# Substitutions in a minibinder against CpoB

The starting design is a 78-residue minibinder with three helices, set against a largely helical site on the cell division coordinator CpoB from Gammaproteobacteria.

Target sequence: MMSIGRYAPALLALWAGAPVLAADLEQRVQVLERQVGALSQLVLRMESLQREVQQLRGEVELQENAMESLRKRQRDLYLDIDQRLGSAAAGNAGTTSAPGSASEPIPTGGGSSLVAPPGSTPAVPDQAPVAVTGVASAREEHAYQKAFELLNQRRYDEARAAFLKFLQSHPTSVYSDNAQYWLGEASYVTRDFERARSEFEKVLSTYPSSPKVAGAMLKIGFIQFDQGQPAQARATLDTLVSRYPDSSAARLAQEFIRKKNL

Starting design: SDPLSVRAYNLWKAVGGFLDYIIYEAKDEAGLTPEQVAELKDIKEYVDVEGKGATKRELVDILEEATDRNQVVLLRAL

Modelled complex:
Amino acid sequence: MMSIGRYAPALLALWAGAPVLAADLEQRVQVLERQVGALSQLVLRMESLQREVQQLRGEVELQENAMESLRKRQRDLYLDIDQRLGSAAAGNAGTTSAPGSASEPIPTGGGSSLVAPPGSTPAVPDQAPVAVTGVASAREEHAYQKAFELLNQRRYDEARAAFLKFLQSHPTSVYSDNAQYWLGEASYVTRDFERARSEFEKVLSTYPSSPKVAGAMLKIGFIQFDQGQPAQARATLDTLVSRYPDSSAARLAQEFIRKKNL
Amino acid sequence: SDPLSVRAYNLWKAVGGFLDYIIYEAKDEAGLTPEQVAELKDIKEYVDVEGKGATKRELVDILEEATDRNQVVLLRAL
């Protein structure tokens, strides 16, 4: 297979008596071409790392959702046990039909109402784990991954369209706060600052409990600075530091304030 | 430690190592300006300081921010 990056020497033509300025310009062009090549390789390596971080996030989020579901089941079990102990105590205080069928332990040695795993969660609230509900989870995850793959390929207009479609189809998905954040990021990278700011502000307004809120505030501050609004950027970053003082975004905000002399 | 925590730790080392590579070995070949290199050094410090002792969830947040910022610097250099 042909090596990538091998360069054809036929591009260099030296003319006898060429002006020194012309030779200098040709040399500068060659340096820039090498720099673009090296920079492109750095971008590809960084994109590989971004994919690994993205995969890790997906797995961590699945684990967190499973742990929350387990805690809910444990609370339901604890409440069931407490009710049965309370019912037994009330039955002892009662005189006639108050005791349940205490002499017939049919129902459920070891609490069969506690042993049978729920087949599914009840009606889906806005935070129901998508991974718990099989088919819907797989469809949502696939749509999210497809949109993120476009972002990793630097197809920013297509990535924005795919994230918008995801948010329209799945507005309450466990991925929706991330999708809104990446929608803003896609606009920010293409320097569409007005759109990016609006999209990051939707993280704050639509997903106020999301871990992405602090990062979105940081990006809004960066956008305000890039738009020539340093006073507004400082105010936004101060609010971030005040509300999320232990966050990594707050530390970065403080460093940005110091470095840019805000 | 659990497998996700190990994986998060290894990824933290990989991202930090890549930033060091850009800052100290690749900057001149890639044509990065001193300002761009300084931005990458800020990202590296963020990764090192915030990642020390971080949980796997914290590392995911840290590394997403760091790689996003790194991407912005590199794409603006193009």

Binder helix 1 runs along a target helix, laying Leu11, Val15, Phe18 and Ile22 against a hydrophobic stripe that includes target Leu42, Met46, Leu49 and Val53. Helix 3 follows the same stretch, with binder Leu74 near target Leu39 and binder Asp61 and Glu64 pairing with target Arg57. Helices 2 and 3 also reach the target's C-terminal region.

All structures and binding effects here are model predictions, and experiments might show something different.

## Step 1: F18R/D68Q/L78W

Q: What happens when F18R/D68Q/L78W changes helix 1, helix 3 and the tail together?

A: A large loss is predicted, with no reliable pose. Binder Phe18 originally lies on the hydrophobic stripe, Asp68 near target Glu185, and Leu78 against target Leu39. Putting a charge on the stripe is a plausible cause, though the substitutions cannot be separated.

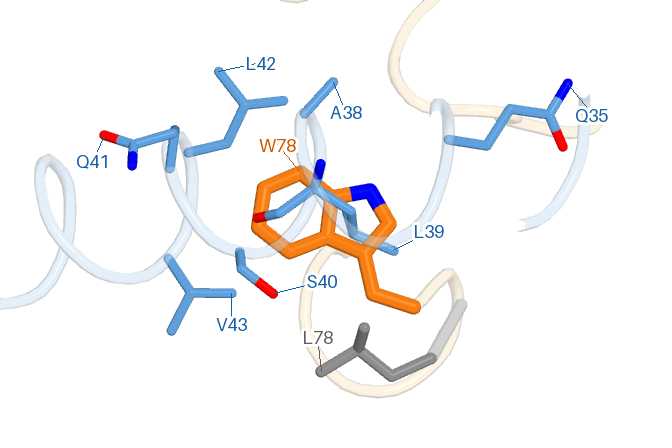
L78W is overlaid on the earlier pose near target Leu39 and Val43, with the old side chain gray, the new one orange and target residues blue. Throughout, dashed lines are the polar contacts of just the one model drawn; the discussion ignores those that don't recur across predictions.

## Step 2: K52V

Q: Does K52V, in a binder loop, matter?

A: It is expected to reduce affinity sharply. Binder Lys52 has no lasting target contact, yet the variant cannot be placed confidently. The contacts do not explain this.

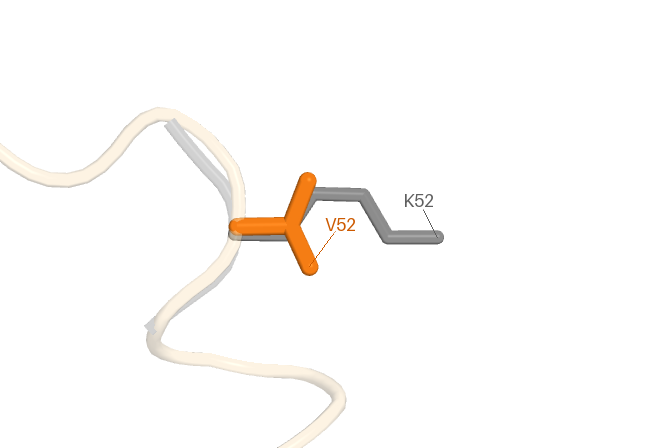
K52V is overlaid on the earlier pose, with no target residue close enough to draw.

## Step 3: K44Y/E50D/L78R

Q: How does the binder fare with K44Y/E50D/L78R?

A: The set is predicted to be strongly deleterious, and no dependable pose emerges. Beforehand, binder Lys44 has no steady partner, Glu50 grazes target Arg251, and Leu78 rests on target Leu39. Arginine may suit that leucine poorly, but its effect is not isolated.

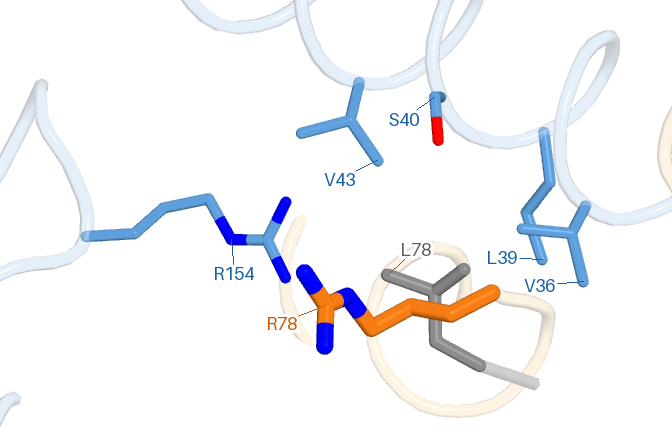
L78R is overlaid on the earlier pose near target Leu39, Val43 and Arg154.

## Step 4: F18N

Q: What does F18N do by itself?

A: It is predicted to weaken binding greatly. The binder's phenyl ring covers target Leu42, Arg45, Met46 and Leu49, whereas the asparagine variant has no convincing pose. A small polar amide probably cannot replace that broad nonpolar surface.

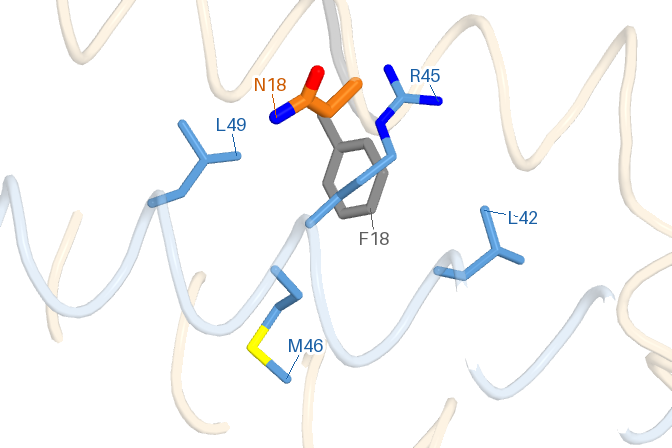
F18N is overlaid on the earlier pose beside target Leu42, Arg45, Met46 and Leu49.

## Step 5: Y46H

Q: What follows when Y46H exchanges one ring for another in helix 2?

A: The result is a predicted loss. Binder Tyr46 brushes target Ser248, while histidine keeps no steady contact and the pose shifts. So faint a contact explains little.

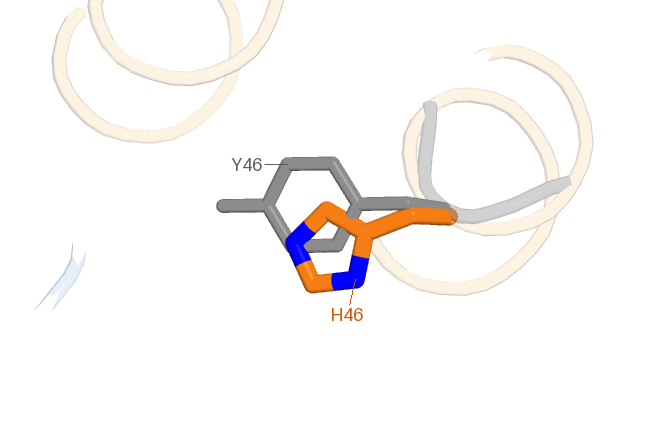
Y46H is shown with the old binder overlaid on the new pose and no target residue in range.

## Step 6: G16A/F18Q/E50D

Q: Where does G16A/F18Q/E50D leave the binder?

A: It is expected to reduce affinity. The binder adopts a different pose, in which Gln18 hydrogen-bonds to target Ser40 and the backbone of Val36 instead of covering the stripe. Binder Asp50 loses the light touch on target Arg251, and position 16 remains unengaged. The new polar bonds apparently do not compensate for what is lost.

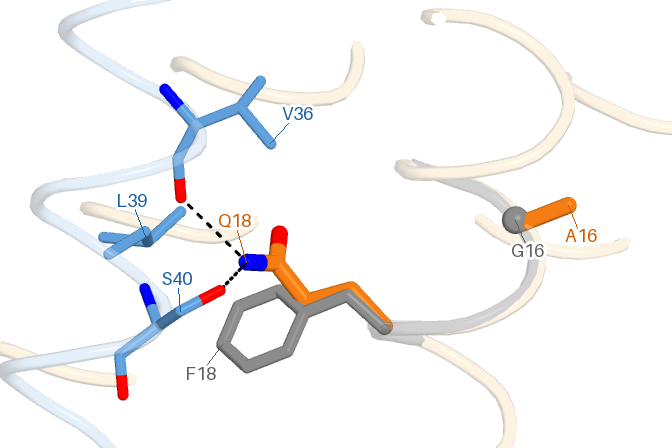
F18Q and G16A are shown with target Val36, Leu39 and Ser40, the old binder overlaid on the new pose.

## Step 7: I22K/A38F/L74H

Q: What about I22K/A38F/L74H, one substitution in each helix?

A: A large loss is predicted, without a trustworthy pose. Binder Ile22 and Leu74 originally share target Leu42, with Leu74 also meeting target Leu39 and Val43; binder Ala38 has no stable contact. Lysine and histidine likely make poor partners for this greasy patch, though neither is tested alone.

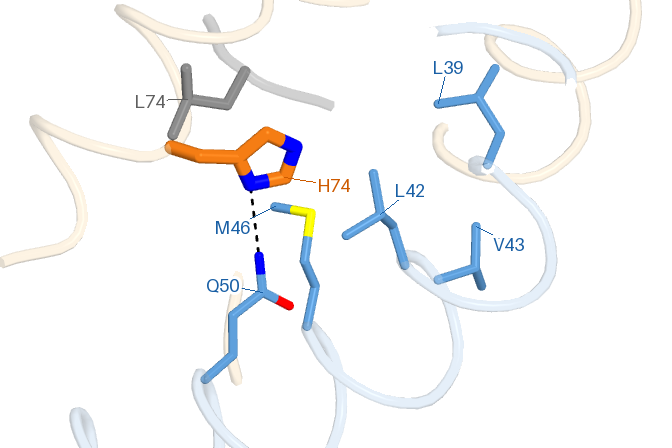
L74H is shown with target Leu39, Leu42, Val43 and Met46.

## Step 8: K41R

Q: K41R keeps a positive charge in helix 2, so what should we expect?

A: It is predicted to weaken binding severely. Binder Lys41 makes no persistent target contact, and the variant has no reliable placement, so the contacts offer no reason.

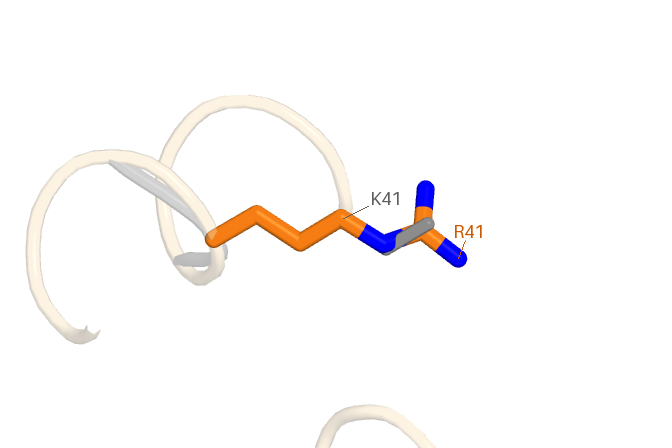
K41R is overlaid on the earlier pose, with no target residue near enough to show.

## Step 9: R7L/Y46N/T67K

Q: How does R7L/Y46N/T67K compare with the running best, still the starting design?

A: It is predicted to be neutral and is not kept. Binder Leu7 stays against target Leu56 but gives up the salt bridge to Glu59. Binder Lys67 still touches target Gln50, without the backbone hydrogen bond, and binder Asn46 leaves target Ser248. As the pose shifts, binder Leu11 gains target Leu56 while binder Val15 loses target Leu49. These changes may offset one another.

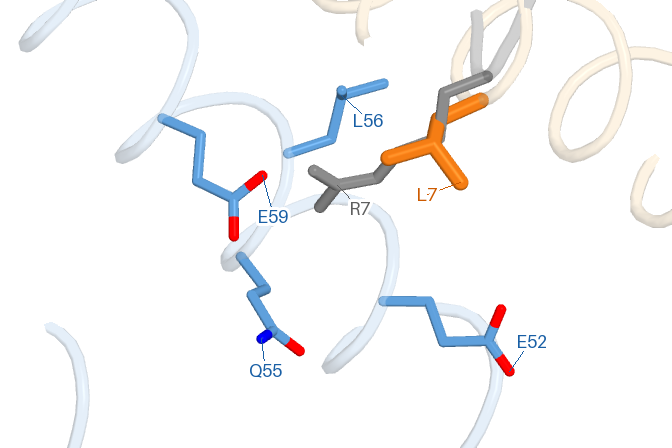
R7L is shown with target Glu52, Gln55, Leu56 and Glu59.

## Step 10: K56I/E64M/D68E

Q: What comes of K56I/E64M/D68E, all in helix 3?

A: The combination is predicted to be deleterious. Binder Ile56 only skims target Val60 and lacks lysine's hydrogen bond to Gln63. Binder Met64 lies against target Val53, Gln54, Arg57 and Trp182, but forfeits salt bridges to Arg57 and Lys212. Binder Glu68 gains a bridge to target Lys219 while staying near Glu185, and binder Leu11 reaches target Leu56. The lost polar pairings may outweigh these additions.

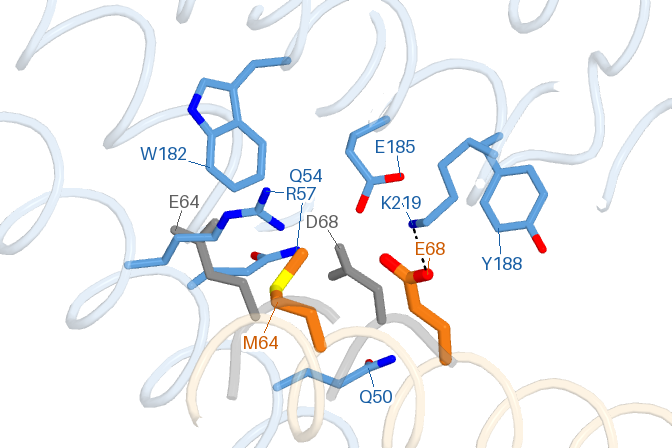
E64M and D68E are shown with target Arg57, Trp182, Glu185 and Lys219.

## Step 11: K56S/D61L/R69E

Q: How does rearranging the charges of helix 3 through K56S/D61L/R69E play out?

A: It is expected to reduce affinity greatly, and the pose becomes uncertain. In the running best, binder Lys56 hydrogen-bonds to target Gln63, Asp61 pairs with target Arg57, and Arg69 leans on target Leu252. Leucine cannot keep the salt bridge, which may be part of the cost.

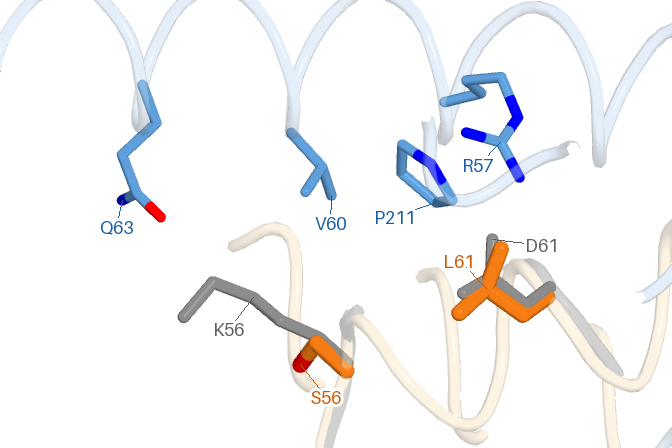
K56S and D61L are overlaid on the earlier pose near target Arg57, Val60 and Gln63.

## Step 12: R7K

Q: R7K keeps a positive charge in helix 1, so what should we expect?

A: It is predicted to strengthen binding greatly, and the variant becomes the running best. Like arginine, binder Lys7 lies along target Leu56 and forms a salt bridge with Glu59, its carbon chain suiting the first and its charged tip the second. Binder Leu11 also gains target Leu56. That might reflect a closer fit, but the same contact appears in steps 9 and 10 without a predicted gain, so the contacts do not explain an effect this large.

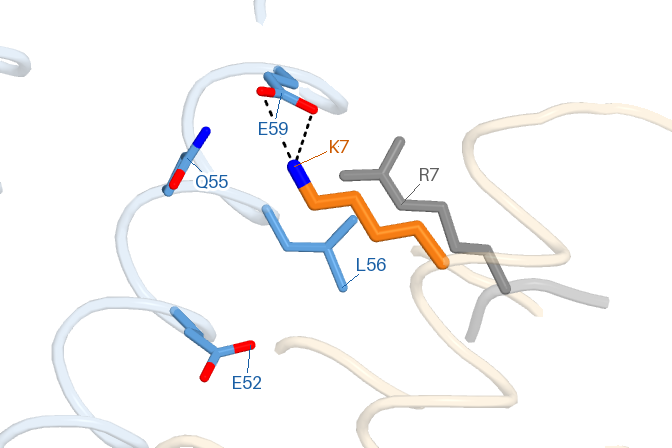
R7K is shown with target Glu52, Gln55, Leu56 and Glu59.

## Step 13: F18V/K56G/L74A

Q: With R7K carried forward, what do the smaller side chains of F18V/K56G/L74A do?

A: They bring a large predicted loss and no credible pose. Binder Phe18 and Leu74 cover the stripe around target Leu42 in the running best, while binder Lys56 meets target Val60 and Gln63. Trimming them together probably removes too much contact surface, and glycine may also loosen helix 3.

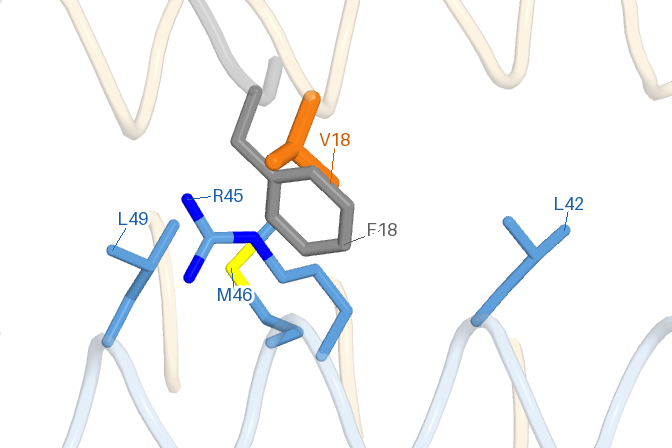
F18V is shown with target Leu42, Arg45, Met46 and Leu49.

## Step 14: K7R/E29R/E39A

Q: What is the effect of K7R/E29R/E39A?

A: It is predicted to be strongly deleterious, leaving the pose unresolved. Beforehand, binder Lys7 engages target Leu56 and Glu59, binder Glu29 touches target Ala38, and binder Glu39 just reaches target Lys260. Undoing step 12 probably contributes, but the starting design has a defined pose with Arg7, so removing the glutamates may matter too.

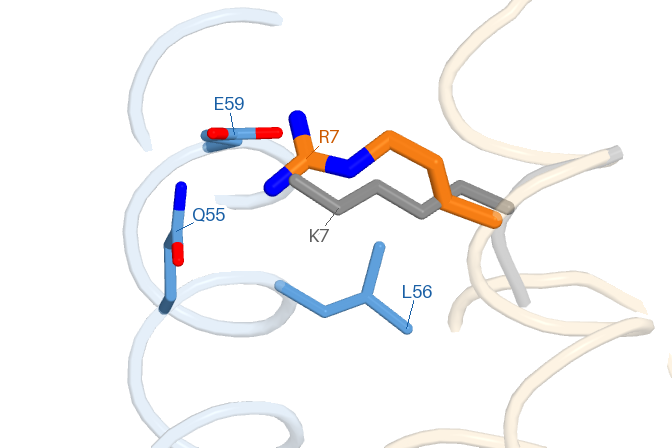
K7R is overlaid on the earlier pose near target Gln55, Leu56 and Glu59.

## Step 15: F18Y/E50Y/V73I

Q: How does the binder respond to F18Y/E50Y/V73I?

A: The set is expected to enhance affinity and joins R7K in the running best. Binder Tyr18 preserves the ring's contacts with target Leu42, Arg45, Met46 and Leu49, and adds a hydrogen bond to the Leu42 backbone. Binder Tyr50 settles against target Arg251, which glutamate only grazes, while binder Ile73, like valine, has no steady partner.

Elsewhere, binder Ala30 gains contact with target Ala38, and binder Asp42 with target Lys259. Against that, binder Thr67 loses target Met46, binder Gln71 loses target Val43, and binder Arg57 approaches the like charge of target Lys212. Aromatic rings suit both a nonpolar stripe and arginine's flat end, so either tyrosine could help, but no substitution can be credited alone.

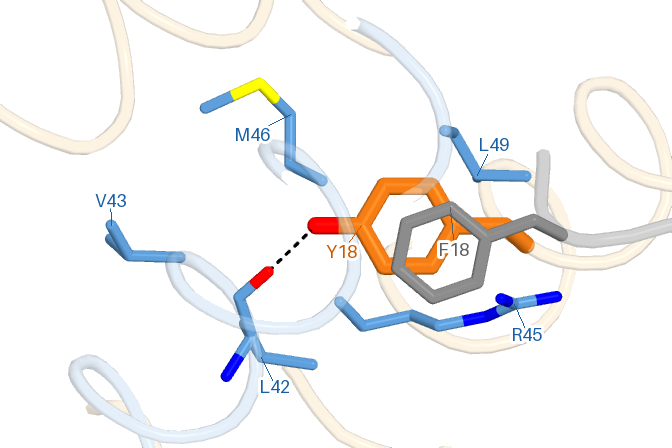
F18Y is shown with target Leu42, Val43, Arg45, Met46 and Leu49.

## Step 16: Y18M/R57E/E64F

Q: What does Y18M/R57E/E64F do to this running best?

A: A large loss is predicted, with no secure pose. Methionine removes the ring and hydroxyl of binder Tyr18. Binder Glu64, though near target Glu185, bridges to target Arg57 and Lys219 and hydrogen-bonds to Tyr181, which phenylalanine cannot do. Reversing binder Arg57 could ease repulsion from target Arg57 and Lys212, but sacrifices its bridge to target Glu64. Any of these losses may contribute.

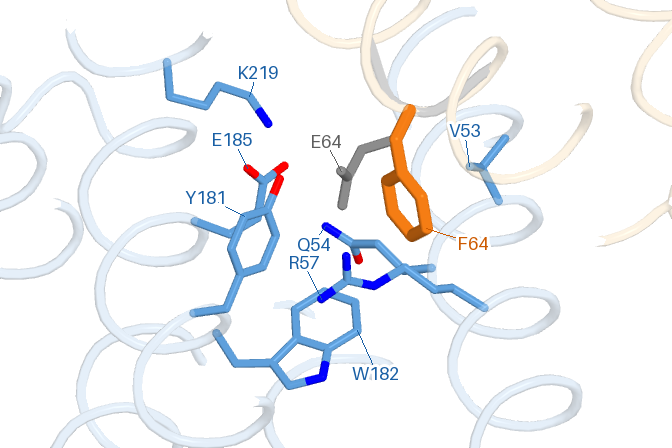
E64F is overlaid on the earlier pose near target Arg57, Tyr181, Trp182 and Lys219.

## Step 17: V49E

Q: Does adding a charge to helix 2 through V49E matter?

A: It is predicted to weaken binding. Neither side chain holds a target contact, and binder Arg57 merely loses its proximity to target Lys212. The contacts leave this unexplained; the cause might lie within the binder.

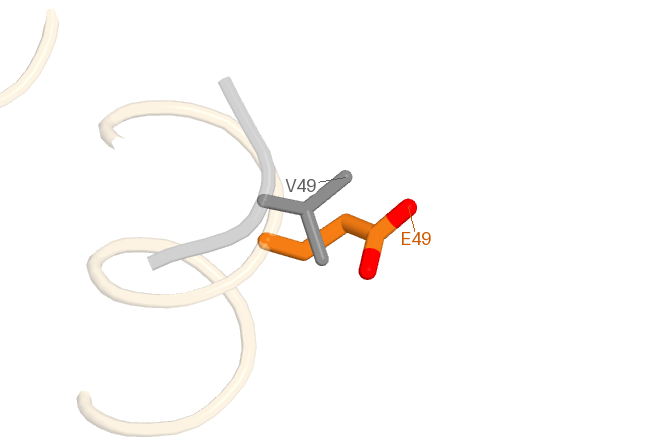
V49E is shown with no target residue close enough to draw.

## Step 18: A8V/D42H/E58A

Q: What results from A8V/D42H/E58A?

A: It is expected to reduce affinity sharply. The pose shifts, and the glancing contact of binder position 8 moves from target Leu56 to Val29. Binder His42 loses aspartate's salt bridge to target Lys259, and binder Ala58 no longer brushes target Arg251. Binder Ala30 also parts from target Ala38 and Leu39, and binder Glu39 from target Lys260. Losing the acid at position 42 may unseat helix 2, though it is not tested alone.

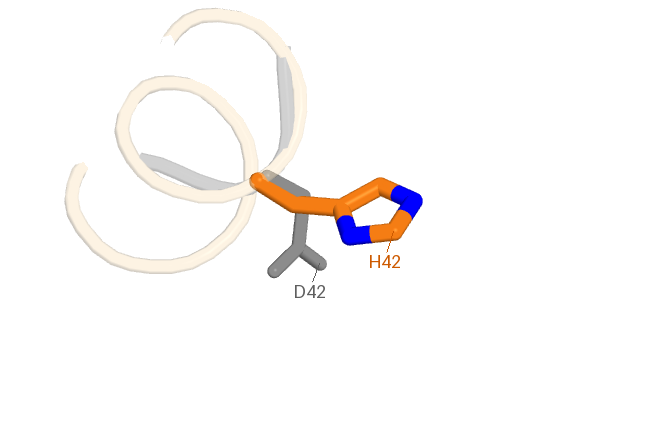
D42H is shown with the old binder overlaid on the new pose and no target residue in range.

## The design with R7K/F18Y/E50Y/V73I

The overall best design combines steps 12 and 15. It has a confidently modelled interface and a large predicted gain over the start.

Final sequence: SDPLSVKAYNLWKAVGGYLDYIIYEAKDEAGLTPEQVAELKDIKEYVDVYGKGATKRELVDILEEATDRNQVILLRAL

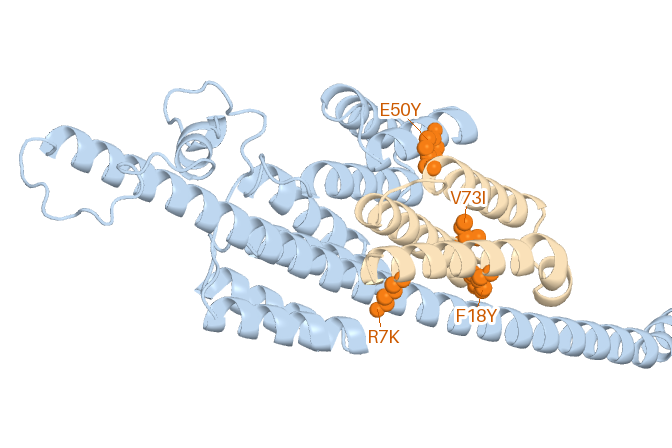
The final complex shows the target in pale blue and the binder in pale orange, with the side chains of R7K/F18Y/E50Y/V73I as orange spheres.

## What CpoB wants from a binder

The predictions favor nonpolar cover along the target helix from Leu39 to Val60, supplied by binder residues including Leu4, Leu11, Val15, Ile22, Val60, Leu63, Leu74 and Leu78. They favor an aromatic ring at binder position 18: every variant without one shows a predicted loss, although only asparagine is tested alone. At position 7, beside target Leu56 and Glu59, they strongly prefer lysine to arginine.

Around this stripe, the favored design pairs charges. Binder Glu64 faces target Arg57 and Lys219, while binder Glu39, Asp42 and Glu45 face target Lys259 or Lys260. Binder Lys56 hydrogen-bonds to target Gln63, and binder Tyr46 and Tyr50 rest on target Leu252 and Arg251. Most of these preferences are less certain, since they come from modelled contacts or combined substitutions.

The predictions argue against small or charged replacements for the hydrophobic residues on the stripe, and against trading salt-bridging acids for nonpolar bulk. They also favor keeping binder Lys41, Val49 and Lys52, where single substitutions bring predicted losses even though none of these residues has a steady target contact.